The surface that the nanobody covers on this bacterial toxin is mostly helical, with a short stretch of strand at one edge. It mixes aromatic and aliphatic side chains with charged ones, most of them acidic.

The toxin's sequence: MASYKLSSAAESDLKRIWFRGLDEFGETQADAYYYRFIERFEQLAEQPYIAPAVDDIRQGYRRAVCGVDNIYYRIHGDSIKIMRVLGRQDAQLNL

The starting nanobody: QVQLVESGGGLVQPGRSLRLSCAASGYISRHYILAWYRQAPGKQRELVASIPYFGFTKYADSVKGRFTISRDNGKNTVYLQMNSLKPEDTAVYYCNVRGRKYWGQGTQVTVSS

All structures and outcomes here come from computational modelling, so real binding may differ. Residues are numbered sequentially along each chain, not by an antibody scheme. Each variant is built on and compared with the template, the best design so far. The first template is the starting nanobody, which has no reliable placement on the toxin.

## Variant 1: CDR1 and CDR3

With aspartate in place of His31, lysine in place of Arg100 and glycine in place of Lys101, the modelled interface improves. The nanobody now settles into a defined position. Its Asp31 hydrogen-bonds to the toxin's Tyr4, packs against Tyr4 and Ile38, and makes a backbone hydrogen bond with Tyr34. Lys100 lies against the toxin's Tyr35 and forms a salt bridge with Glu39, while Gly101 makes no lasting contact. The credit cannot be divided, and all three changes enter the template.

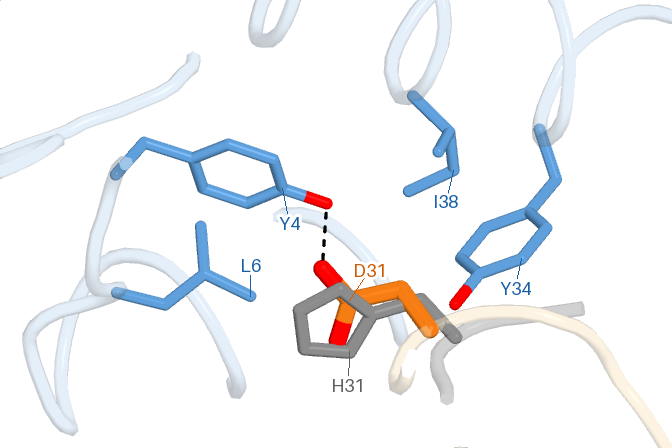
Aspartate in place of His31 near the toxin's Tyr4, Tyr34 and Ile38, with the old side chain gray, the new one orange and toxin residues blue. The close-ups each come from a single predicted structure, whose polar contacts are dashed; the text follows the consensus of the predictions, so the two can differ.

## Variant 2: positions 33 and 54

Leucine in place of both Ile33 and Phe54 makes predicted binding weaker. In the template, Ile33 touches the toxin's Tyr34 and has a backbone hydrogen bond with Tyr35, and Phe54 rests on Glu11, Lys15 and Tyr34. The variant cannot be placed reliably, which suggests that hydrophobicity alone is not enough at one or both sites.

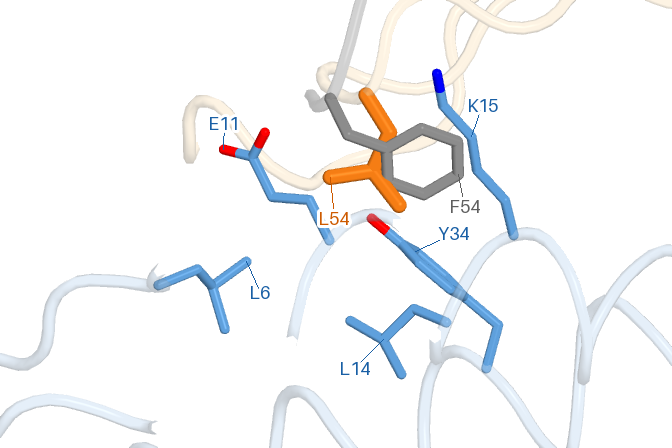
Leucine in place of Phe54, near the toxin's Glu11, Lys15 and Tyr34.

## Variant 3: CDR2 and CDR3

This variant has phenylalanine in place of Tyr53, serine in place of Phe56 and alanine in place of Lys100. The modelled interface deteriorates, leaving no dependable binding position. Tyr53 only grazes the toxin, but serine lacks the ring that meets the toxin's Phe19, and alanine cannot pair with its Glu39. Either loss could matter.

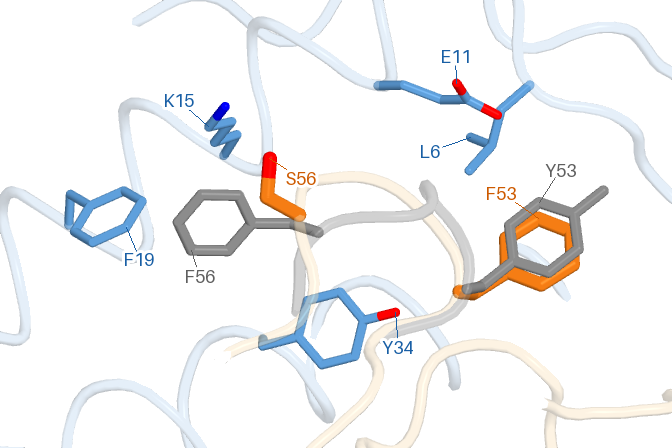
Serine in place of Phe56 and phenylalanine in place of Tyr53, overlaid on the template's pose near the toxin's Phe19 and Tyr34.

## Variant 4: position 33

Predicted binding is much weaker with tyrosine in place of Ile33. The nanobody's placement becomes uncertain. Isoleucine sits against the toxin's Tyr34 and Tyr35, where a large, flat ring probably fits poorly.

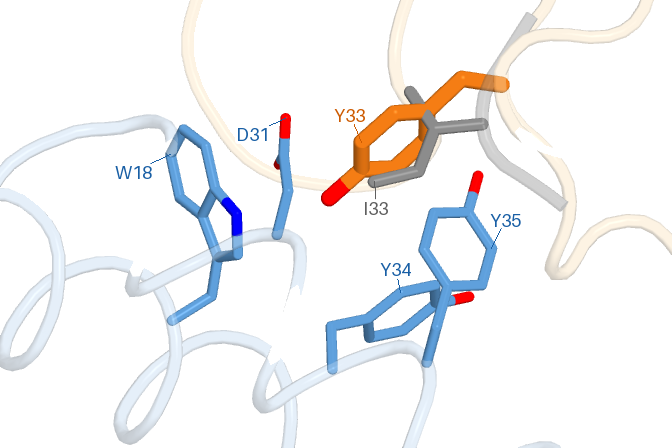
Tyrosine in place of Ile33, near the toxin's Trp18, Asp31, Tyr34 and Tyr35.

## Variant 5: position 53

Phenylalanine in place of Tyr53, now alone, leaves predicted binding about the same. Where tyrosine brushes the toxin's Glu11 and Tyr34, phenylalanine packs against Trp18 and Tyr34. The nanobody's Arg98 also gains contact with the toxin's Glu27, but Phe54 loses its contact with Tyr34. The hydroxyl seems dispensable, which points to the other two changes in variant 3. The template keeps tyrosine.

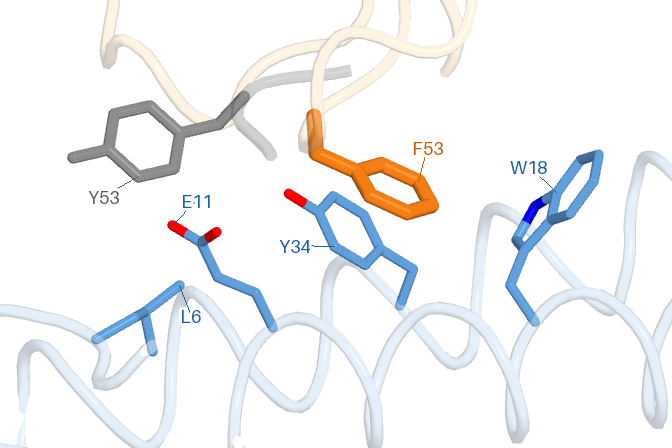
Phenylalanine in place of Tyr53, near the toxin's Glu11, Trp18 and Tyr34.

## Variant 6: three CDR1 positions

Given histidine in place of Tyr27 and phenylalanine in place of both Tyr32 and Ile33, the modelled interface deteriorates sharply. No clear binding position remains. In the template, Tyr27 hydrogen-bonds to the toxin's Glu42, and Tyr32 covers Tyr35 and Ile38. A ring at 33 is again suspect, though it is not isolated here.

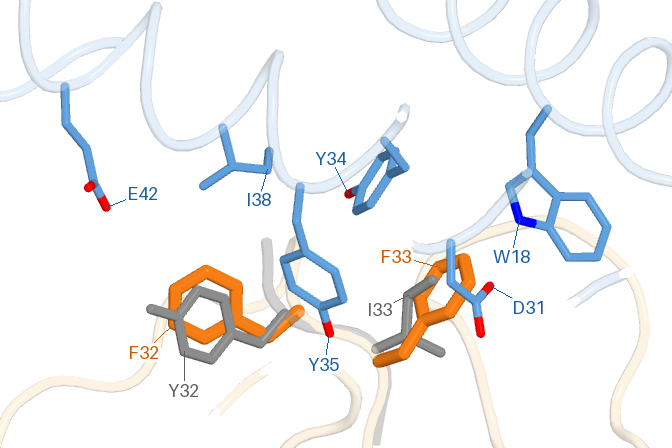
Phenylalanine in place of Ile33 and Tyr32, near the toxin's Tyr34, Tyr35 and Ile38.

## Variant 7: CDR2 and CDR3

Glycine in place of Pro52, valine in place of Phe54 and leucine in place of Gly99 give stronger predicted binding. Position 52 makes no lasting contact either way. Val54 gives up the toxin's Tyr34, keeps Glu11 and Lys15, and adds Leu14 and a backbone hydrogen bond with Lys15. Leu99 covers the toxin's Asp31, Ala32 and Tyr35, plausibly filling space that glycine leaves empty.

Other contacts shift too. The nanobody's Lys58 and Arg98 lose salt bridges to the toxin's Glu27, which gains a hydrogen bond from Ser50. All three changes are carried forward, their separate contributions unknown.

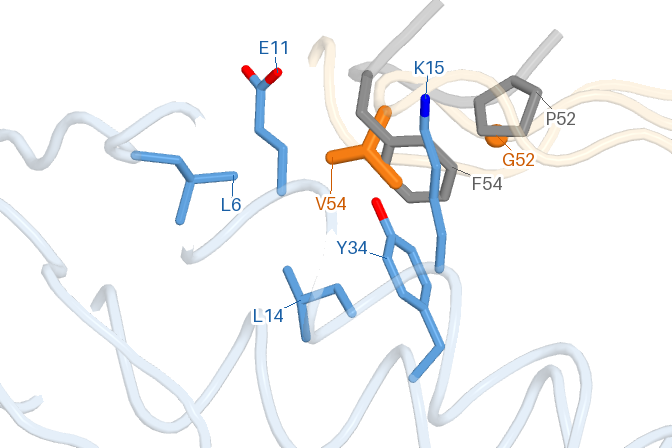
Valine in place of Phe54 and glycine in place of Pro52, near the toxin's Glu11, Leu14 and Lys15.

## Variant 8: position 50

Alanine in place of Ser50 greatly weakens predicted binding. Removing the hydroxyl removes the hydrogen bond to the toxin's Glu27. Although the nanobody's Arg98 pairs with that glutamate instead, it loses its hydrogen bond to the toxin's Thr28, and Val54 loses its backbone bond with Lys15. This small polar group may help align the wider interface.

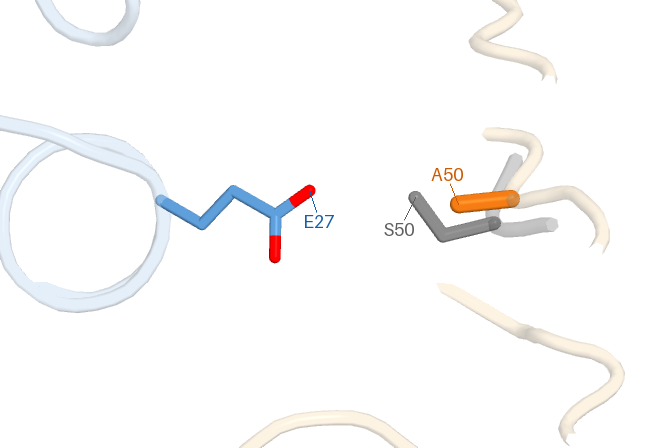
Alanine in place of Ser50, beside the toxin's Glu27.

## Variant 9: CDR1 and CDR2

Here phenylalanine stands in place of Ile33, asparagine in place of Tyr53 and tyrosine in place of Phe56. The modelled interface deteriorates badly, and the nanobody has no settled position. Two well-packed residues are disturbed at once: Ile33, against the toxin's Asp31, Tyr34 and Tyr35, and Phe56, against Trp18, Phe19 and Tyr34.

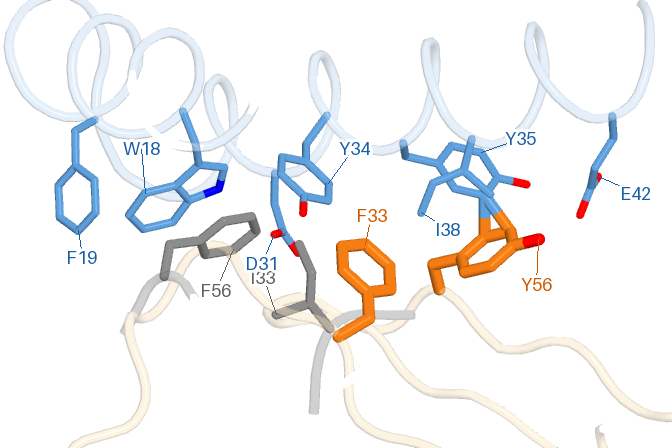
Phenylalanine in place of Ile33 and tyrosine in place of Phe56, near the toxin's Trp18, Phe19, Tyr34 and Tyr35.

## Variant 10: position 33

With leucine in place of Ile33, predicted binding is far weaker. Leucine touches the same toxin residues, so local contacts do not explain the result. Farther away, some packing is gained, but Val54 loses the toxin's Leu14 and its backbone bond with Lys15, and Arg98 loses its bond to Thr28. Isoleucine branches nearer the backbone than leucine does, and that shape may set how the nanobody sits.

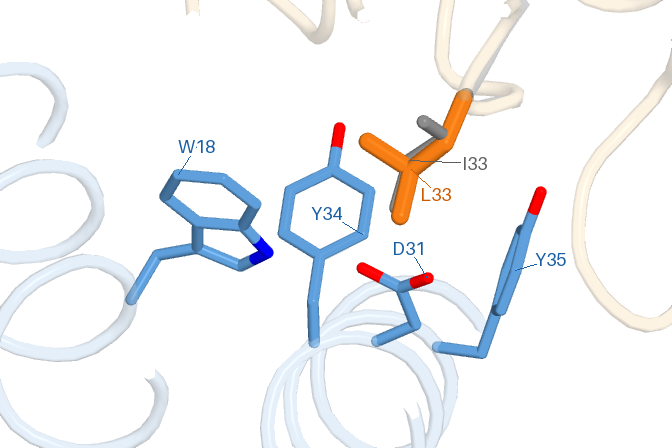
Leucine in place of Ile33, near the toxin's Asp31, Tyr34 and Tyr35.

## Variant 11: positions 31 and 53

The modelled interface holds about steady with histidine in place of both the nanobody's Asp31 and Tyr53. His31 preserves the hydrogen bonds with the toxin's Tyr4 and Tyr34 and the packing on Ile38, while His53 only skims Tyr34. Position 31 therefore seems not to need a negative charge. The template stays as it is.

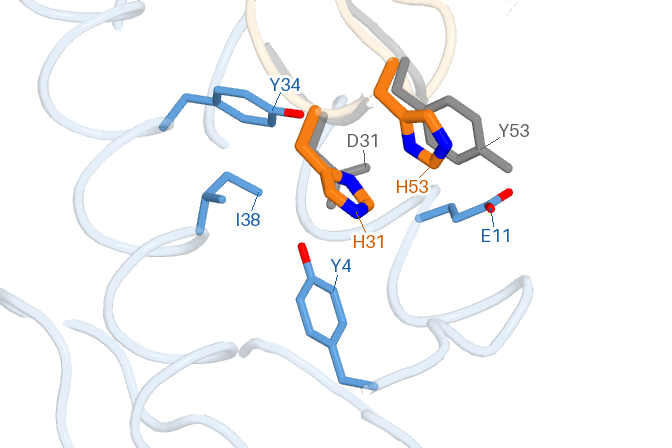
Histidine in place of the nanobody's Asp31 and Tyr53, near the toxin's Tyr4, Tyr34 and Ile38.

## Variant 12: CDR1 and CDR2

Tryptophan in place of Tyr32, glutamine in place of Val54 and tyrosine in place of Phe56 make predicted binding much weaker. Trp32 still meets the toxin's Tyr35. Gln54 hydrogen-bonds to Glu11 but abandons Leu14 and Lys15, and Tyr56 loses Tyr34. The bond between Ser50 and the toxin's Glu27 also disappears. One new hydrogen bond apparently cannot repay these losses.

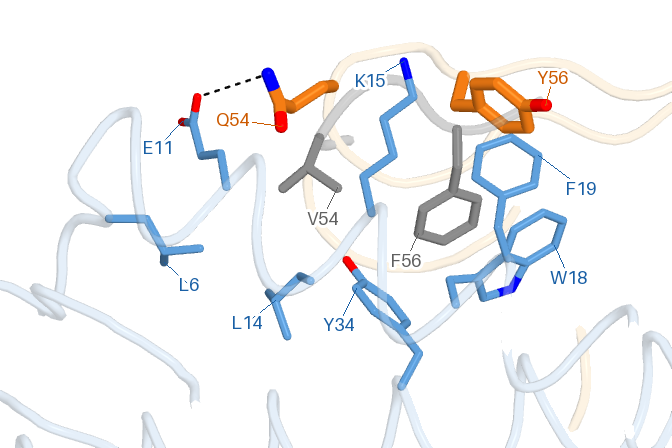
Glutamine in place of Val54 and tyrosine in place of Phe56, near the toxin's Glu11, Leu14, Lys15 and Trp18.

## Variant 13: position 58

Asparagine in place of Lys58 improves the modelled interface. Lysine lies against the toxin's Leu22 and Glu27 without a salt bridge. Asparagine keeps both contacts, adds Trp18 and hydrogen-bonds to Glu27. A short amide that actually bonds seems to serve better than a long, unpaired positive side chain. This variant becomes the template.

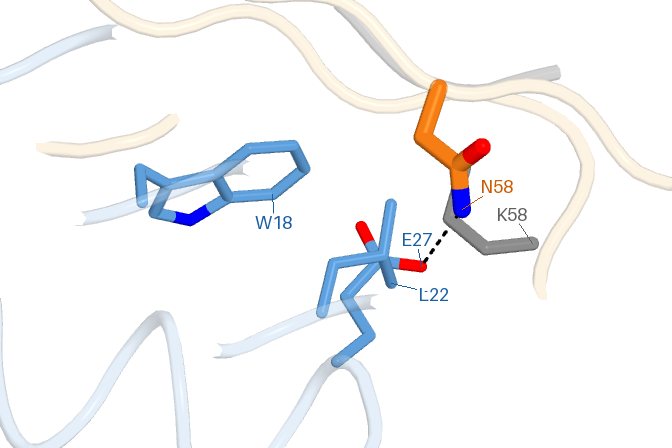
Asparagine in place of Lys58, near the toxin's Trp18, Leu22 and Glu27.

## Variant 14: positions 53 and 54

Predicted binding is weaker with histidine in place of Tyr53 and phenylalanine in place of Val54. His53 stays marginal. Phe54 keeps the backbone bond with the toxin's Lys15 but trades Leu14 for Leu6, and the nanobody's Asn58 loses packing against Glu27. Since His53 appears tolerated in variant 11, the bulk at 54 is the likelier cause.

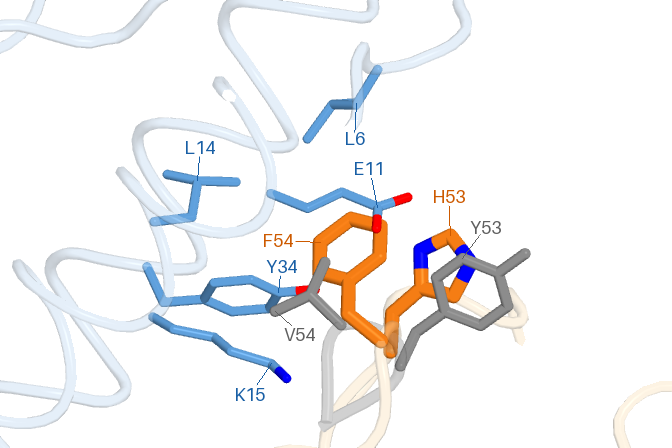
Phenylalanine in place of Val54 and histidine in place of Tyr53, near the toxin's Leu6, Glu11 and Leu14.

## Variant 15: all three CDRs

With phenylalanine in place of Ile33, isoleucine in place of Phe56 and phenylalanine in place of Leu99, the modelled interface deteriorates severely. The nanobody no longer docks reliably. In the template, all three residues pack around the toxin's Tyr34 and Tyr35. The replacements are hydrophobic too, so shape is the probable problem, although no single change can be blamed.

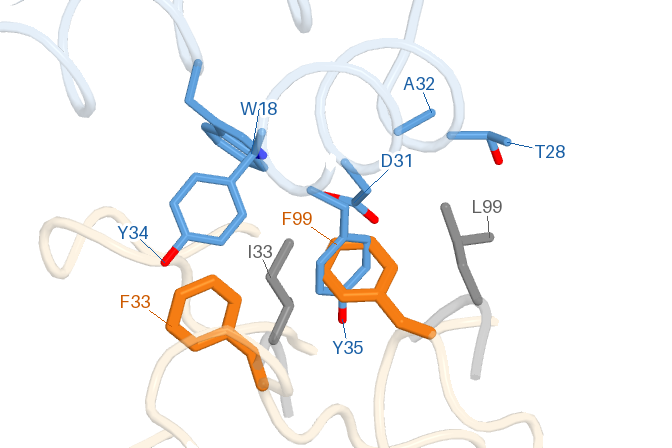
Phenylalanine in place of Leu99 and Ile33, overlaid on the template's pose near the toxin's Ala32, Tyr34 and Tyr35.

## Variant 16: position 50

Arginine in place of Ser50 leaves predicted binding far weaker. It forms salt bridges with the toxin's Glu27 and Asp31 and packs against Trp18. However, the nanobody's Asn58 loses its hold on Glu27, and Val54 loses contact with Leu14. Together with the alanine result, this suggests that the site needs a side chain both small and able to hydrogen-bond.

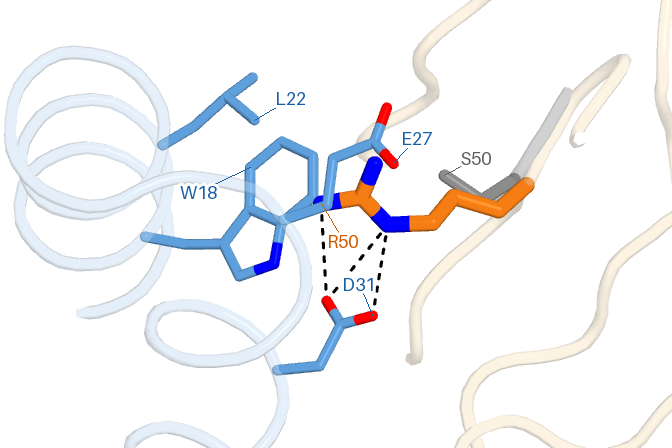
Arginine in place of Ser50, near the toxin's Trp18, Glu27 and Asp31.

## Variant 17: positions 29 and 53

The modelled interface improves with asparagine in place of Ser29 and glycine in place of Tyr53. Serine has no lasting contact, whereas the longer amide hydrogen-bonds to the toxin's Tyr4 and Glu42. Glycine removes a ring that does little at the interface. The nanobody's Tyr32 also regains the toxin's Ile38, and Lys100 regains its salt bridge with Glu39. The new hydrogen bonds are a plausible cause, but the changes are not separated, and both join the template.

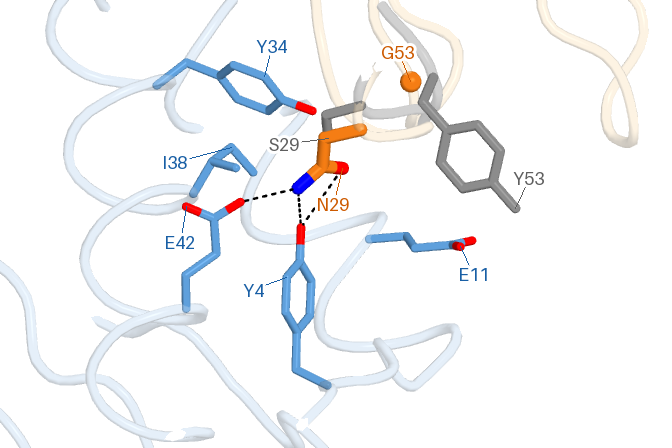
Asparagine in place of Ser29 and glycine in place of Tyr53, near the toxin's Tyr4, Tyr34 and Glu42.

## Variant 18: position 56

Tyrosine in place of Phe56 weakens predicted binding. It keeps the toxin's Trp18, Phe19 and Tyr34 and adds a hydrogen bond to Trp18, but loses Lys15. A polar group may be costly to bury among these rings, even with a bonding partner.

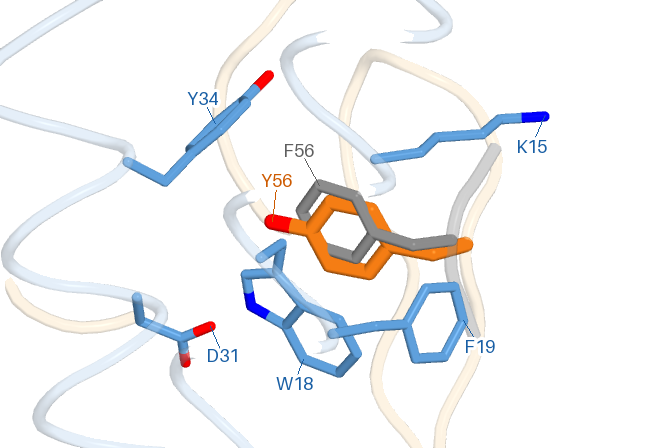
Tyrosine in place of Phe56, near the toxin's Lys15, Trp18, Phe19 and Tyr34.

## Variant 19: position 56

With glutamate in place of Phe56, the modelled interface deteriorates. Glutamate touches the same three aromatic residues on the toxin, but loses contact with Lys15 and makes no salt bridge. A new backbone hydrogen bond between the nanobody's Gly53 and the toxin's Tyr34 does not compensate. Again, the patch appears to prefer a nonpolar ring.

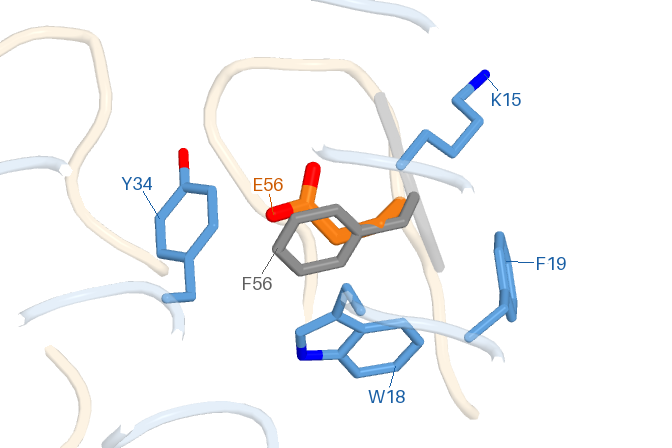
Glutamate in place of Phe56, near the toxin's Lys15, Trp18, Phe19 and Tyr34.

## What the predictions favor

The best design is variant 17, which also carries the changes from variants 1, 7 and 13. Its interface is modelled with confidence, and its predicted binding is far stronger than that of the starting nanobody.

Its sequence: QVQLVESGGGLVQPGRSLRLSCAASGYINRDYILAWYRQAPGKQRELVASIGGVGFTNYADSVKGRFTISRDNGKNTVYLQMNSLKPEDTAVYYCNVRLKGYWGQGTQVTVSS

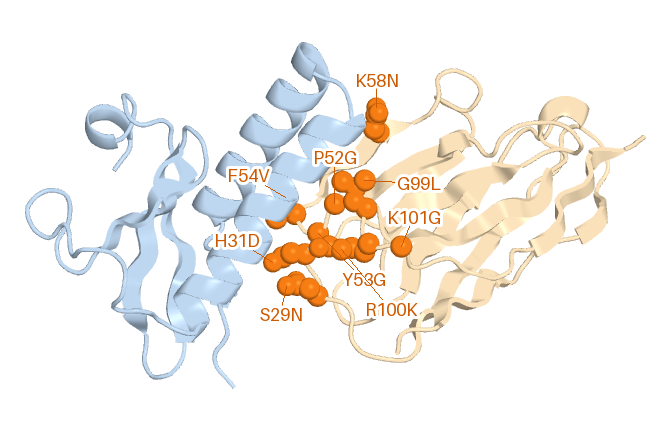
The final complex, with the toxin pale blue, the nanobody pale orange and side chains that differ from the start shown as orange spheres.

At the center, the predictions favor closely fitted nonpolar side chains: isoleucine at 33 against the toxin's Tyr34 and Tyr35, and phenylalanine at 56 among Trp18, Phe19 and Tyr34. Valine at 54 near the toxin's Leu14, leucine at 99 near Ala32, and tyrosine at 32 over Tyr35 and Ile38 extend this packing, though none is tested alone.

Around that center, the favored contacts are polar. The toxin's Glu27 is best met by small, neutral hydrogen-bond donors, serine at 50 and asparagine at 58. The nanobody's Asn29 and Asp31 bond to the toxin's Tyr4, with Asn29 also reaching Glu42. Its Arg98 and Lys100 pair with the toxin's Asp31 and Glu39, respectively. Position 53 tolerates several side chains, or none.

The predictions argue against rings or even leucine at 33, polar or charged groups at 56, removing the hydroxyl or adding bulk at 50, and probably larger side chains at 54. On this surface, an extra hydrogen bond or salt bridge is not expected to help if it displaces the contacts around it.